The target was an Actinomycetes DinB-like domain-containing protein, possibly a single domain of it: MTTTTPTSRTAEDERTLLLTSLAAQRQLLRTATFGLTEDEVRVTPSASTLSLGGLVKHVALTEQDWSDRVRDADRVARGLPSRLDQDGDRTEAWAAYARGFRLDDDETLAGALAFYADVAAETEATVSAVDLDLIVPVPPDPWFAPGEVWTARRVLVHLLAETAQHTGHADIVRESLDGATAYPLRAAAEHWDAGGWVTPWERRRDDAPTG

The starting nanobody, numbered sequentially along its chain, was: QVQLVESGGGLVQAGGSLRLSCAASGLTSRLRLMAWFRRAPGKEREFVAAIINYFDNTYYADSVKGRFTISRDHAKNTVSLQMNSLRPEDTAVYYCAAGDLGVYYVYKKERVYDYWGQGTRVTVSA

Predicted structure:
């Protein structure tokens, strides 16, 4: 099919481009945690209070929140009542946002990664089914302009930007922790040939965490 | 489809305790939000407690906070409500509810729950 729209080529179709770009960024974020123990992902080795486990949790929660908002907006566009009708009291939401930057003592990286995978699957299913021009109301928070609304397209762009920015944070936190950098970690996680242009990361016995 | 079945209701004296259980069956892998609601005679159904997402964050109505504890067994897809220090005003039909939304700040609203049990009666005598 040839059209005057960007849908004439599948590799450059806007929906496909946004979804595959987001999936690639999710994988890079996960890759920053490759080979680490549950104790290591809680360490805050930089000037910030960020940890690898906290970053995964935060990005997953952010994606879940926006994916839910897209799904709710789609319900409203189909004539159904909103499930996210808000009373304007955002205190619990803001408290939850603050807690979302840290793995609590009874939470695990394995759990956060499983949650992130579930959230990713929900986003993929939701976005594959909606109009990218679907109007998605933003929450009544002070950092949005009064009356501001987004589109599903804008939500996807935001998620891509959010995930990429925090992957950059995760890469620096990882390097501060054990010196590992993004390409060797990716080579290890994706099983690239050891004789290639980058040497896959390996945990050394003397680099093992003490607990 | 998800089916929810409550159990554990009954008659108890004020100050006593009961434990309610809700078993979820069917396509339960996507249930992120589980809750208890209750309906007292002549009143509208009201929120009691919720447990949200895989981290099991818990939330309670002010009227039950400190007396009721919600918990979930992910392997069995069972949610429980431990009710202590029961009062006559806790008398109600208790309903288990579940949904696939993870948006944890709207858990008090019935419209976010797609699945509901038939209810189990709790009677607290003076």
């Amino acid at each position: 099919m040839t059209t005057t729209t960007p849908t004439s080529r599948t590799a450059e179709d806007e929906r496909t481009l946004l979804l595959t770009s987001l999936a690639a960024q999710r994988q890079l974020l996960r890759t920053a945690t490759f080979g680490l123990t549950e104790d290591e992902v809680r360490v805050t080795p930089s000037a910030s209070t960020l940890s690898l486990g906290g970053l995964v949790k935060h990005v997953a929660l952010t994606e879940q929140d926006w994916s839910d908002r897209v799904r709710d907006a789609d319900r409203v566009a189909r004539g159904l009542p909103s499930r996210l009708d808000q009373d304007g009291d955002r205190t619990e939401a803001w408290a939850a946002y603050a807690r979302g930057f840290r793995l609590d003592d009874d939470e695990t990286l394995a759990g956060a990664l499983a949650f992130y995978a579930d959230v990713a699957a929900e986003t993929e299913a939701t976005v594959s089914a909606v109009d990218l021009d679907l109007i998605v109301p933003v929450p009544p928070d002070p950092w949005f302009a009064p009356g501001e609304v987004w589109t599903a397209r804008r939500v996807l762009v935001h998620l891509l930007a959010e995930t990429a920015q925090h992957t950059g944070h995760a890469d620096i936190v990882r390097e501060s922790l054990d010196g590992a950098t993004a390409y060797p970690l990716r080579a290890a996680a994706e099983h690239w040939d050891a004789g290639g242009w980058v040497t896959p990361w390996e945990r050394r016995r003397d680099d093992a965490p003490t607990g | 489809q998800v089916q929810l079945v409550e159990s554990g209701g009954g008659l108890v004296q004020a100050g006593g305790s009961l434990r309610l259980s809700c078993a979820a069956s069917g396509l339960t892998s996507r249930l992120r939000l589980m809750a208890w609601f209750r309906r007292a005679p002549g009143k509208e159904r009201e929120f009691v407690a919720a447990i949200i997402n895989y981290f099991d964050n818990t939330y309670y109505a002010d009227s039950v906070k400190g007396r009721f504890t919600i918990s979930r067994d992910h392997a069995k897809n069972t949610v429980s409500l431990q009710m202590n220090s029961l009062r006559p005003e806790d008398t109600a039909v208790y309903y288990c509810a579940a949904g696939d939304l993870g948006v944890y700040y709207v858990y008090k609203k019935e419209r976010v729950y797609d699945y509901w049990g038939q209810g189990t009666r709790v009677t607290v005598s003076a």

All structures and outcomes here were predicted by computation, and none was measured.

Trial 1 combined Leu101Arg and Tyr105Asp in the binder's CDR3 and ranked far worse than the starting design. Leu101 had rested against target Asp68 and Arg83, while Tyr105 had hydrogen-bonded to target Asp65 and Arg69. The new charges may have met repulsion there, but no reliable pose emerged to show it.

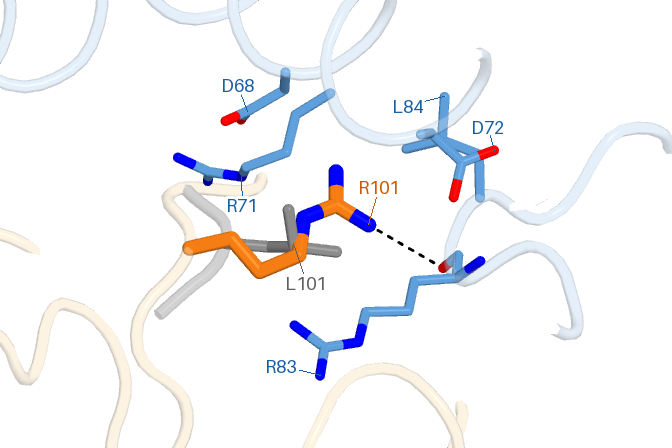
Leu101Arg near target Asp68 and Arg83, with the old side chain gray, the new one orange and target residues blue. Throughout, dashed lines are the polar contacts of just the one model drawn; the text follows the consensus of the predictions, so the two can differ.

In trial 2, Lys109Arg in CDR3 left the ranking essentially unchanged. The lysine had only grazed target Asp87, and the arginine lay against Asp85 in the same loop, apparently an even trade. The starting sequence remained the working design.

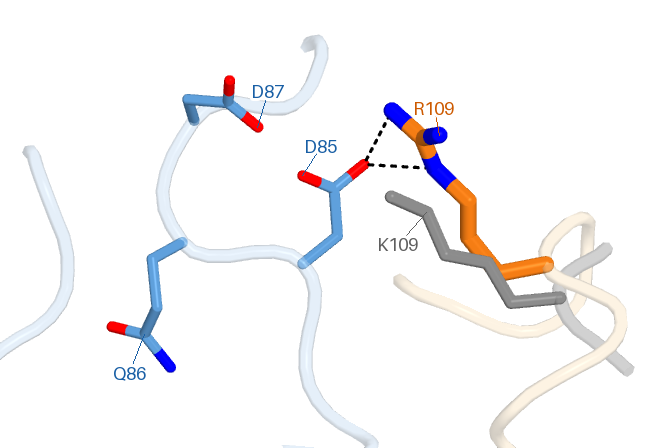
Lys109Arg beside target Asp85, Gln86 and Asp87.

Trial 3, Arg32Ser in CDR1 with Leu101Pro, was strongly disfavored by the calculation. Arg32 had hydrogen-bonded to target Gln64 and the backbone of Asp118. Serine lacks that reach, and proline could have distorted CDR3, but the variant could not be placed with confidence.

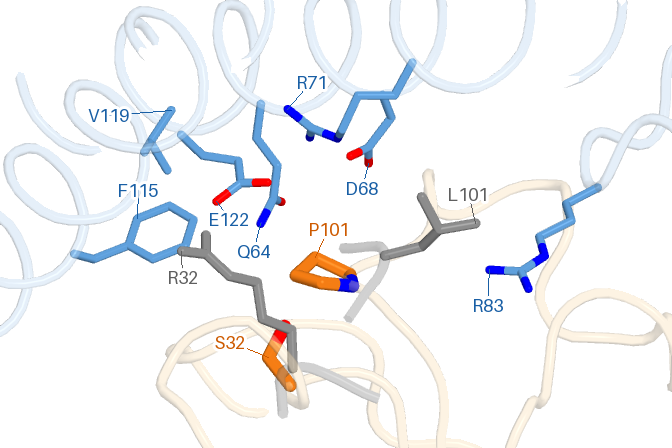
Leu101Pro and Arg32Ser with target Gln64, Asp68, Arg83 and Glu122.

Asp114Glu in CDR3 ranked better in trial 4 and entered the working design. The aspartate had formed a salt bridge with target Arg83. Glutamate kept it, lay against that arginine and also paired with target Arg75, probably thanks to its extra methylene group. Elsewhere, binder Arg32 and Lys109 gained salt bridges to target Glu122 and Asp85, respectively.

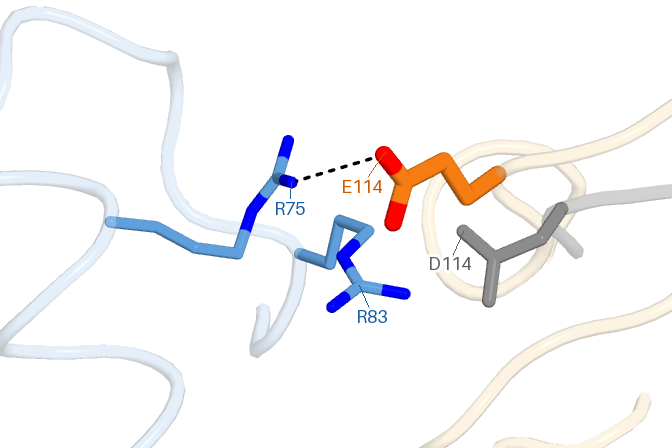
Asp114Glu with target Arg75 and Arg83.

Trial 5 paired Arg32Lys with Gly102Asp and ranked far worse. Lys32 retained the bridge to target Glu122 and added one to Asp68, but approached the target's positive Arg71. The backbone of Gly102 had hydrogen-bonded to target Gln64 and Asp68, whereas Asp102 kept only the latter bond, and the pose shifted. An acid may fit poorly beside Asp68, though either mutation could have been responsible.

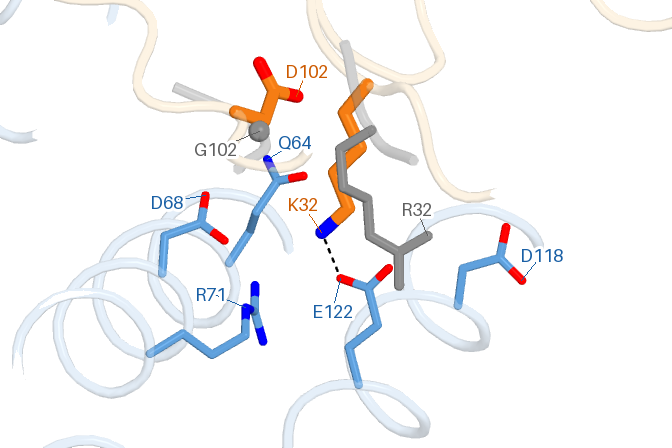
Arg32Lys and Gly102Asp among target Gln64, Asp68, Arg71 and Glu122.

In trial 6, Val103Phe in CDR3 was heavily disfavored. Both side chains contacted target Asp68 and Leu84, but the binder's neighboring Gly102 lost its hydrogen bond to target Gln64. The bulkier ring may have displaced the loop backbone, at a cost that new packing elsewhere did not repay.

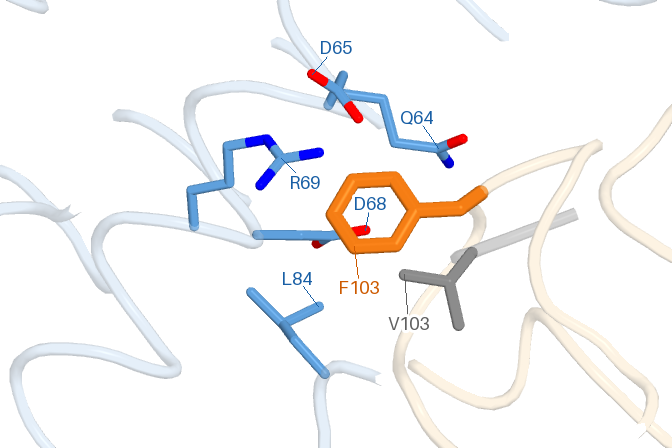
Val103Phe near target Gln64, Asp68 and Leu84.

Trial 7 brought together Leu101Tyr, Lys109Arg, Arg111Asn and the reversion Glu114Asp, and it ranked worse. Tyr101 added contacts with target Arg71 and Asp72, and Arg109 paired with target Asp85 and Asp87. However, binder positions 100, 111 and 114 lost their respective salt bridges to target Arg83, Asp85 and Arg75. The losses may have outweighed the gains, but no single mutation could be blamed.

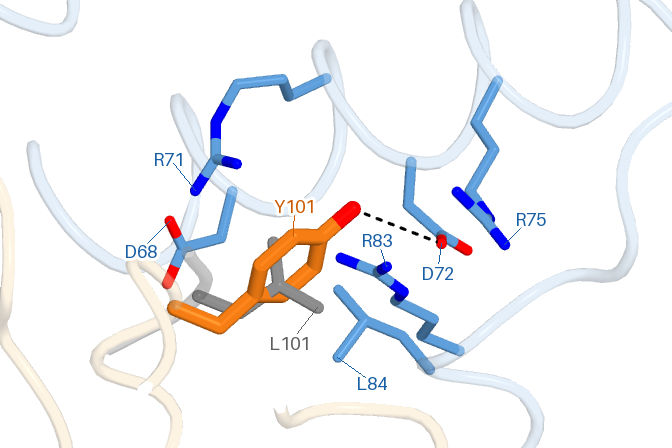
Leu101Tyr with target Asp68, Arg71, Asp72 and Arg83.

Tested alone in trial 8, Arg111Gly ranked below the working design. The arginine had lain against target Arg83 and Asp85, forming a salt bridge with the latter. Glycine scarcely reached Arg83, so the loss of packing and charge pairing was a likely cause.

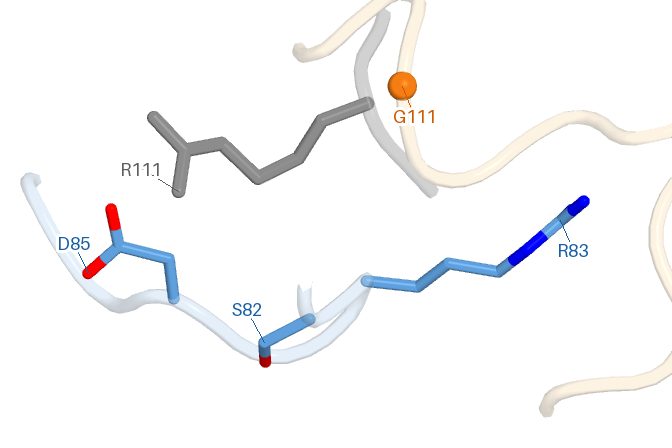
Arg111Gly beside target Ser82, Arg83 and Asp85.

Trial 9 combined Tyr54Asp in CDR2 with Asp100Thr, Leu101Tyr and Arg111Gly. The calculation favored the set, and all four joined the working design. In a shifted pose, Tyr101 covered target Arg71 and Asp72 as well as leucine's former partners, Asp68, Arg83 and Leu84. Thr100 exchanged a salt bridge to target Arg83 for a side-chain hydrogen bond to Arg71, while the Gly111 backbone bonded to Arg83.

Asp54 kept only target Phe115 among the tyrosine's partners and sat near the target's like-charged Asp118, but binder Asn53 gained a hydrogen bond to target Gln64. Since Leu101Tyr and Arg111Gly had both appeared in disfavored variants, their value probably depended on the surrounding residues and pose.

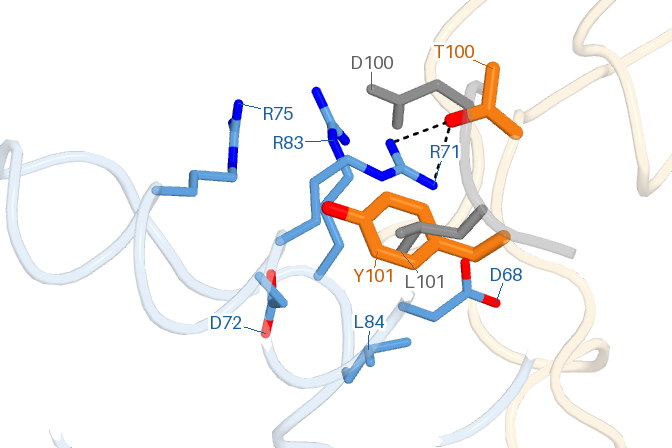
Leu101Tyr and Asp100Thr with target Asp68, Arg71, Asp72 and Arg83.

Asp56Ser in CDR2 made little difference in trial 10 and was not kept. The aspartate had lacked a stable partner, and serine hydrogen-bonded to target Asp106. That gain was perhaps offset as binder Arg32 and Asp54 parted from target Phe115 and the salt bridge to target Glu122 broke.

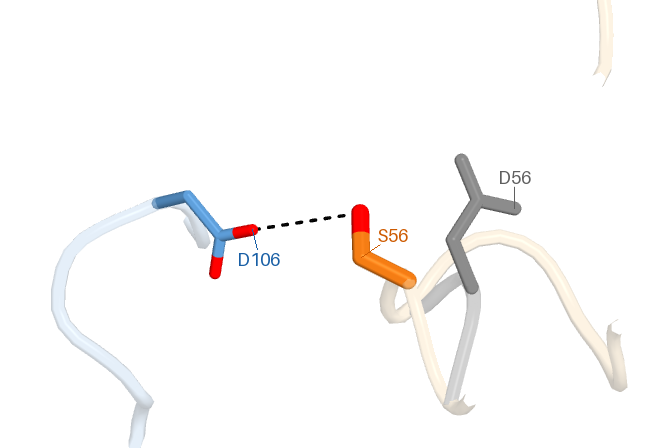
Asp56Ser beside target Asp106.

In trial 11, Tyr101Trp ranked worse. Tryptophan retained all of tyrosine's partners and added target Arg75, but binder Asn53, Val106 and Tyr113 lost their respective contacts with target Gln64, Gln86 and Arg83. Accommodating the larger ring seemed to loosen other parts of the interface.

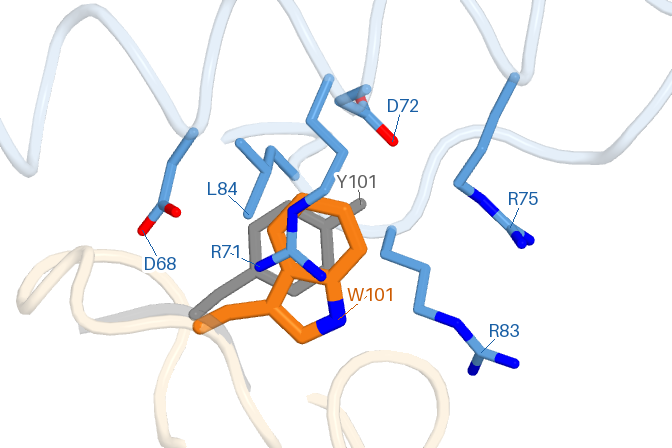
Tyr101Trp among target Arg71, Asp72, Arg75 and Arg83.

Trial 12, Asn57Asp in CDR2 with Lys109Ser, ranked better, and both mutations were carried forward. Ser109 preserved lysine's contact with target Gln86 and added a hydrogen bond to the backbone of Asp87, suggesting that a short polar group suited this loop. Position 57, previously without a steady partner, now placed an acid near target Asp104 and Glu107. Those like charges did not explain the gain, and neither mutation was tested alone.

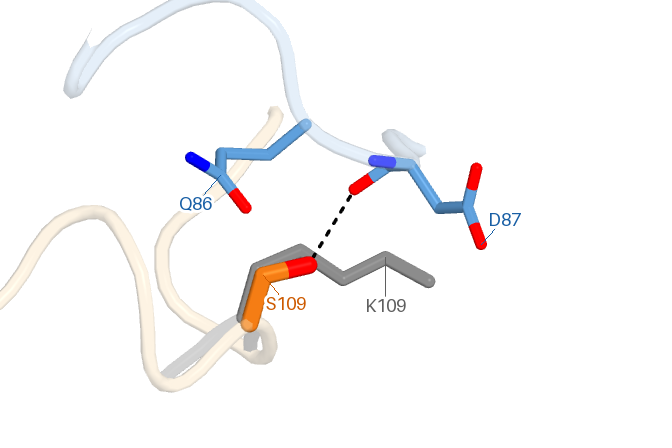
Lys109Ser beside target Gln86 and Asp87.

Arg30Ser, Asn53Trp, Tyr101Phe and Gly111Asn together ranked far worse in trial 13. Phe101 kept tyrosine's packing partners, and Asn111 kept the backbone bond to target Arg83. Arg30 had been near target Arg71, while Asn53 had bonded to target Gln64 and touched Phe115, but neither replacement made a lasting contact. The loss at position 53 was a plausible cause, though it was not isolated.

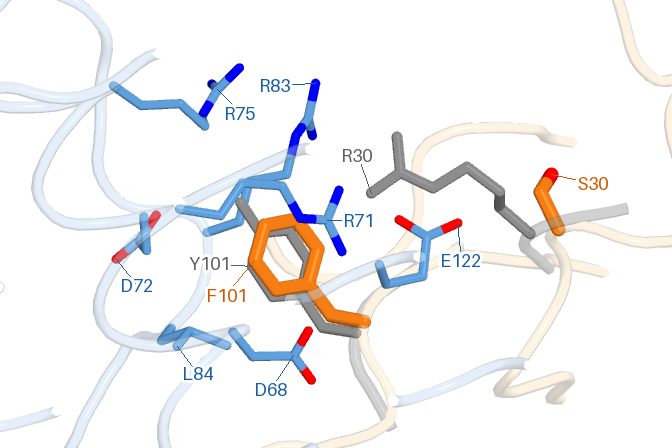
Tyr101Phe and Arg30Ser with target Arg71, Asp72, Arg83 and Glu122.

Trial 14 introduced Arg30Glu in CDR1, which the calculation strongly disfavored. Reversing a positive charge near target Arg71 might have seemed helpful, yet no dependable pose resulted. Repulsion from target Glu122, the partner of Arg30 in the starting design, was one possibility, but the working design's contacts did not explain the result.

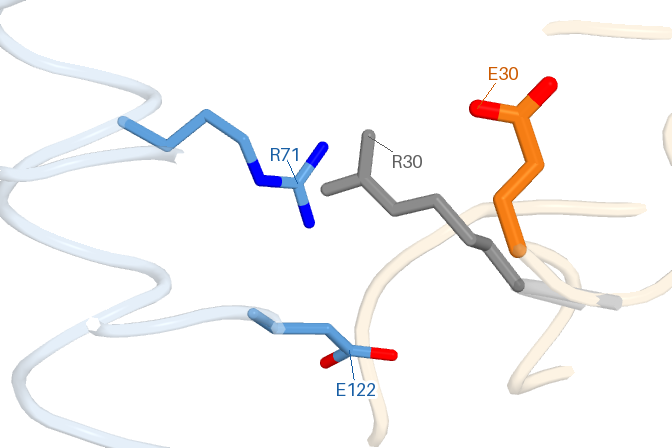
Arg30Glu laid onto the working design's pose, with target Arg71 and Glu122.

In trial 15, Phe55Ile with Val106Ser ranked far worse. In CDR2, Phe55 had nestled among target Lys57, Leu61, Glu107, Ala112 and Phe115, of which isoleucine reached only Phe115. In CDR3, Ser106 gave up valine's contact with target Gln86 and merely brushed Asp85. Binder Arg32 also lost its hold on target Phe115 and Glu122. Reduced packing at either mutated site could have contributed.

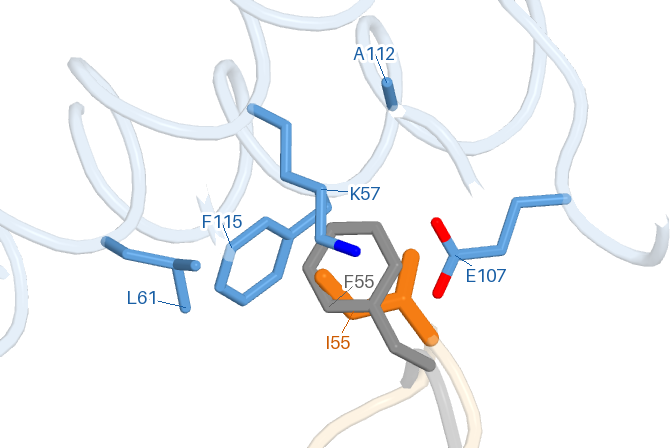
Phe55Ile among target Lys57, Leu61, Glu107, Ala112 and Phe115.

The best design was that of trial 12, which carried Tyr54Asp, Asn57Asp, Asp100Thr, Leu101Tyr, Lys109Ser, Arg111Gly and Asp114Glu. It ranked far better than the start and had a confidently predicted interface. Its sequence was: QVQLVESGGGLVQAGGSLRLSCAASGLTSRLRLMAWFRRAPGKEREFVAAIINDFDDTYYADSVKGRFTISRDHAKNTVSLQMNSLRPEDTAVYYCAAGTYGVYYVYKSEGVYEYWGQGTRVTVSA

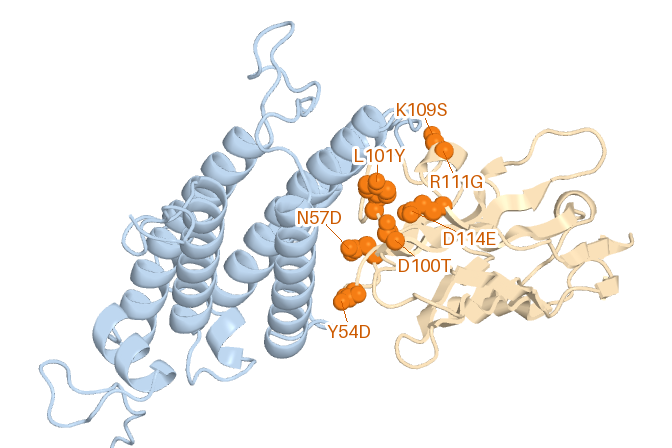
The final complex, with the target pale blue, the binder pale orange and side chains that differ from the start as orange spheres.

Overall, the predictions favored a CDR3 spanning the target's helical Asp68, Arg71 and Asp72 and its loop from Arg83 to Asp89. The preferred binder had tyrosine rather than tryptophan at 101, glycine at 102, a compact valine at 103 and glutamate at 114, with Tyr105 hydrogen-bonding to target Arg69. Small hydrogen-bonding residues at binder positions 100, 109 and 111 were favored only as parts of combinations. At a second patch around target Phe115, the best design retained an aromatic ring at 55, a small polar Asn53 reaching target Gln64, and Arg32 paired with target Glu122.

The calculations argued against extra bulk at binder position 103, an acid at 30, and removal of the Arg111 side chain on its own. Less directly, they disfavored arginine or proline at 101, acids at 102 and 105, and replacement of Arg32, Asn53, Phe55 or Val106.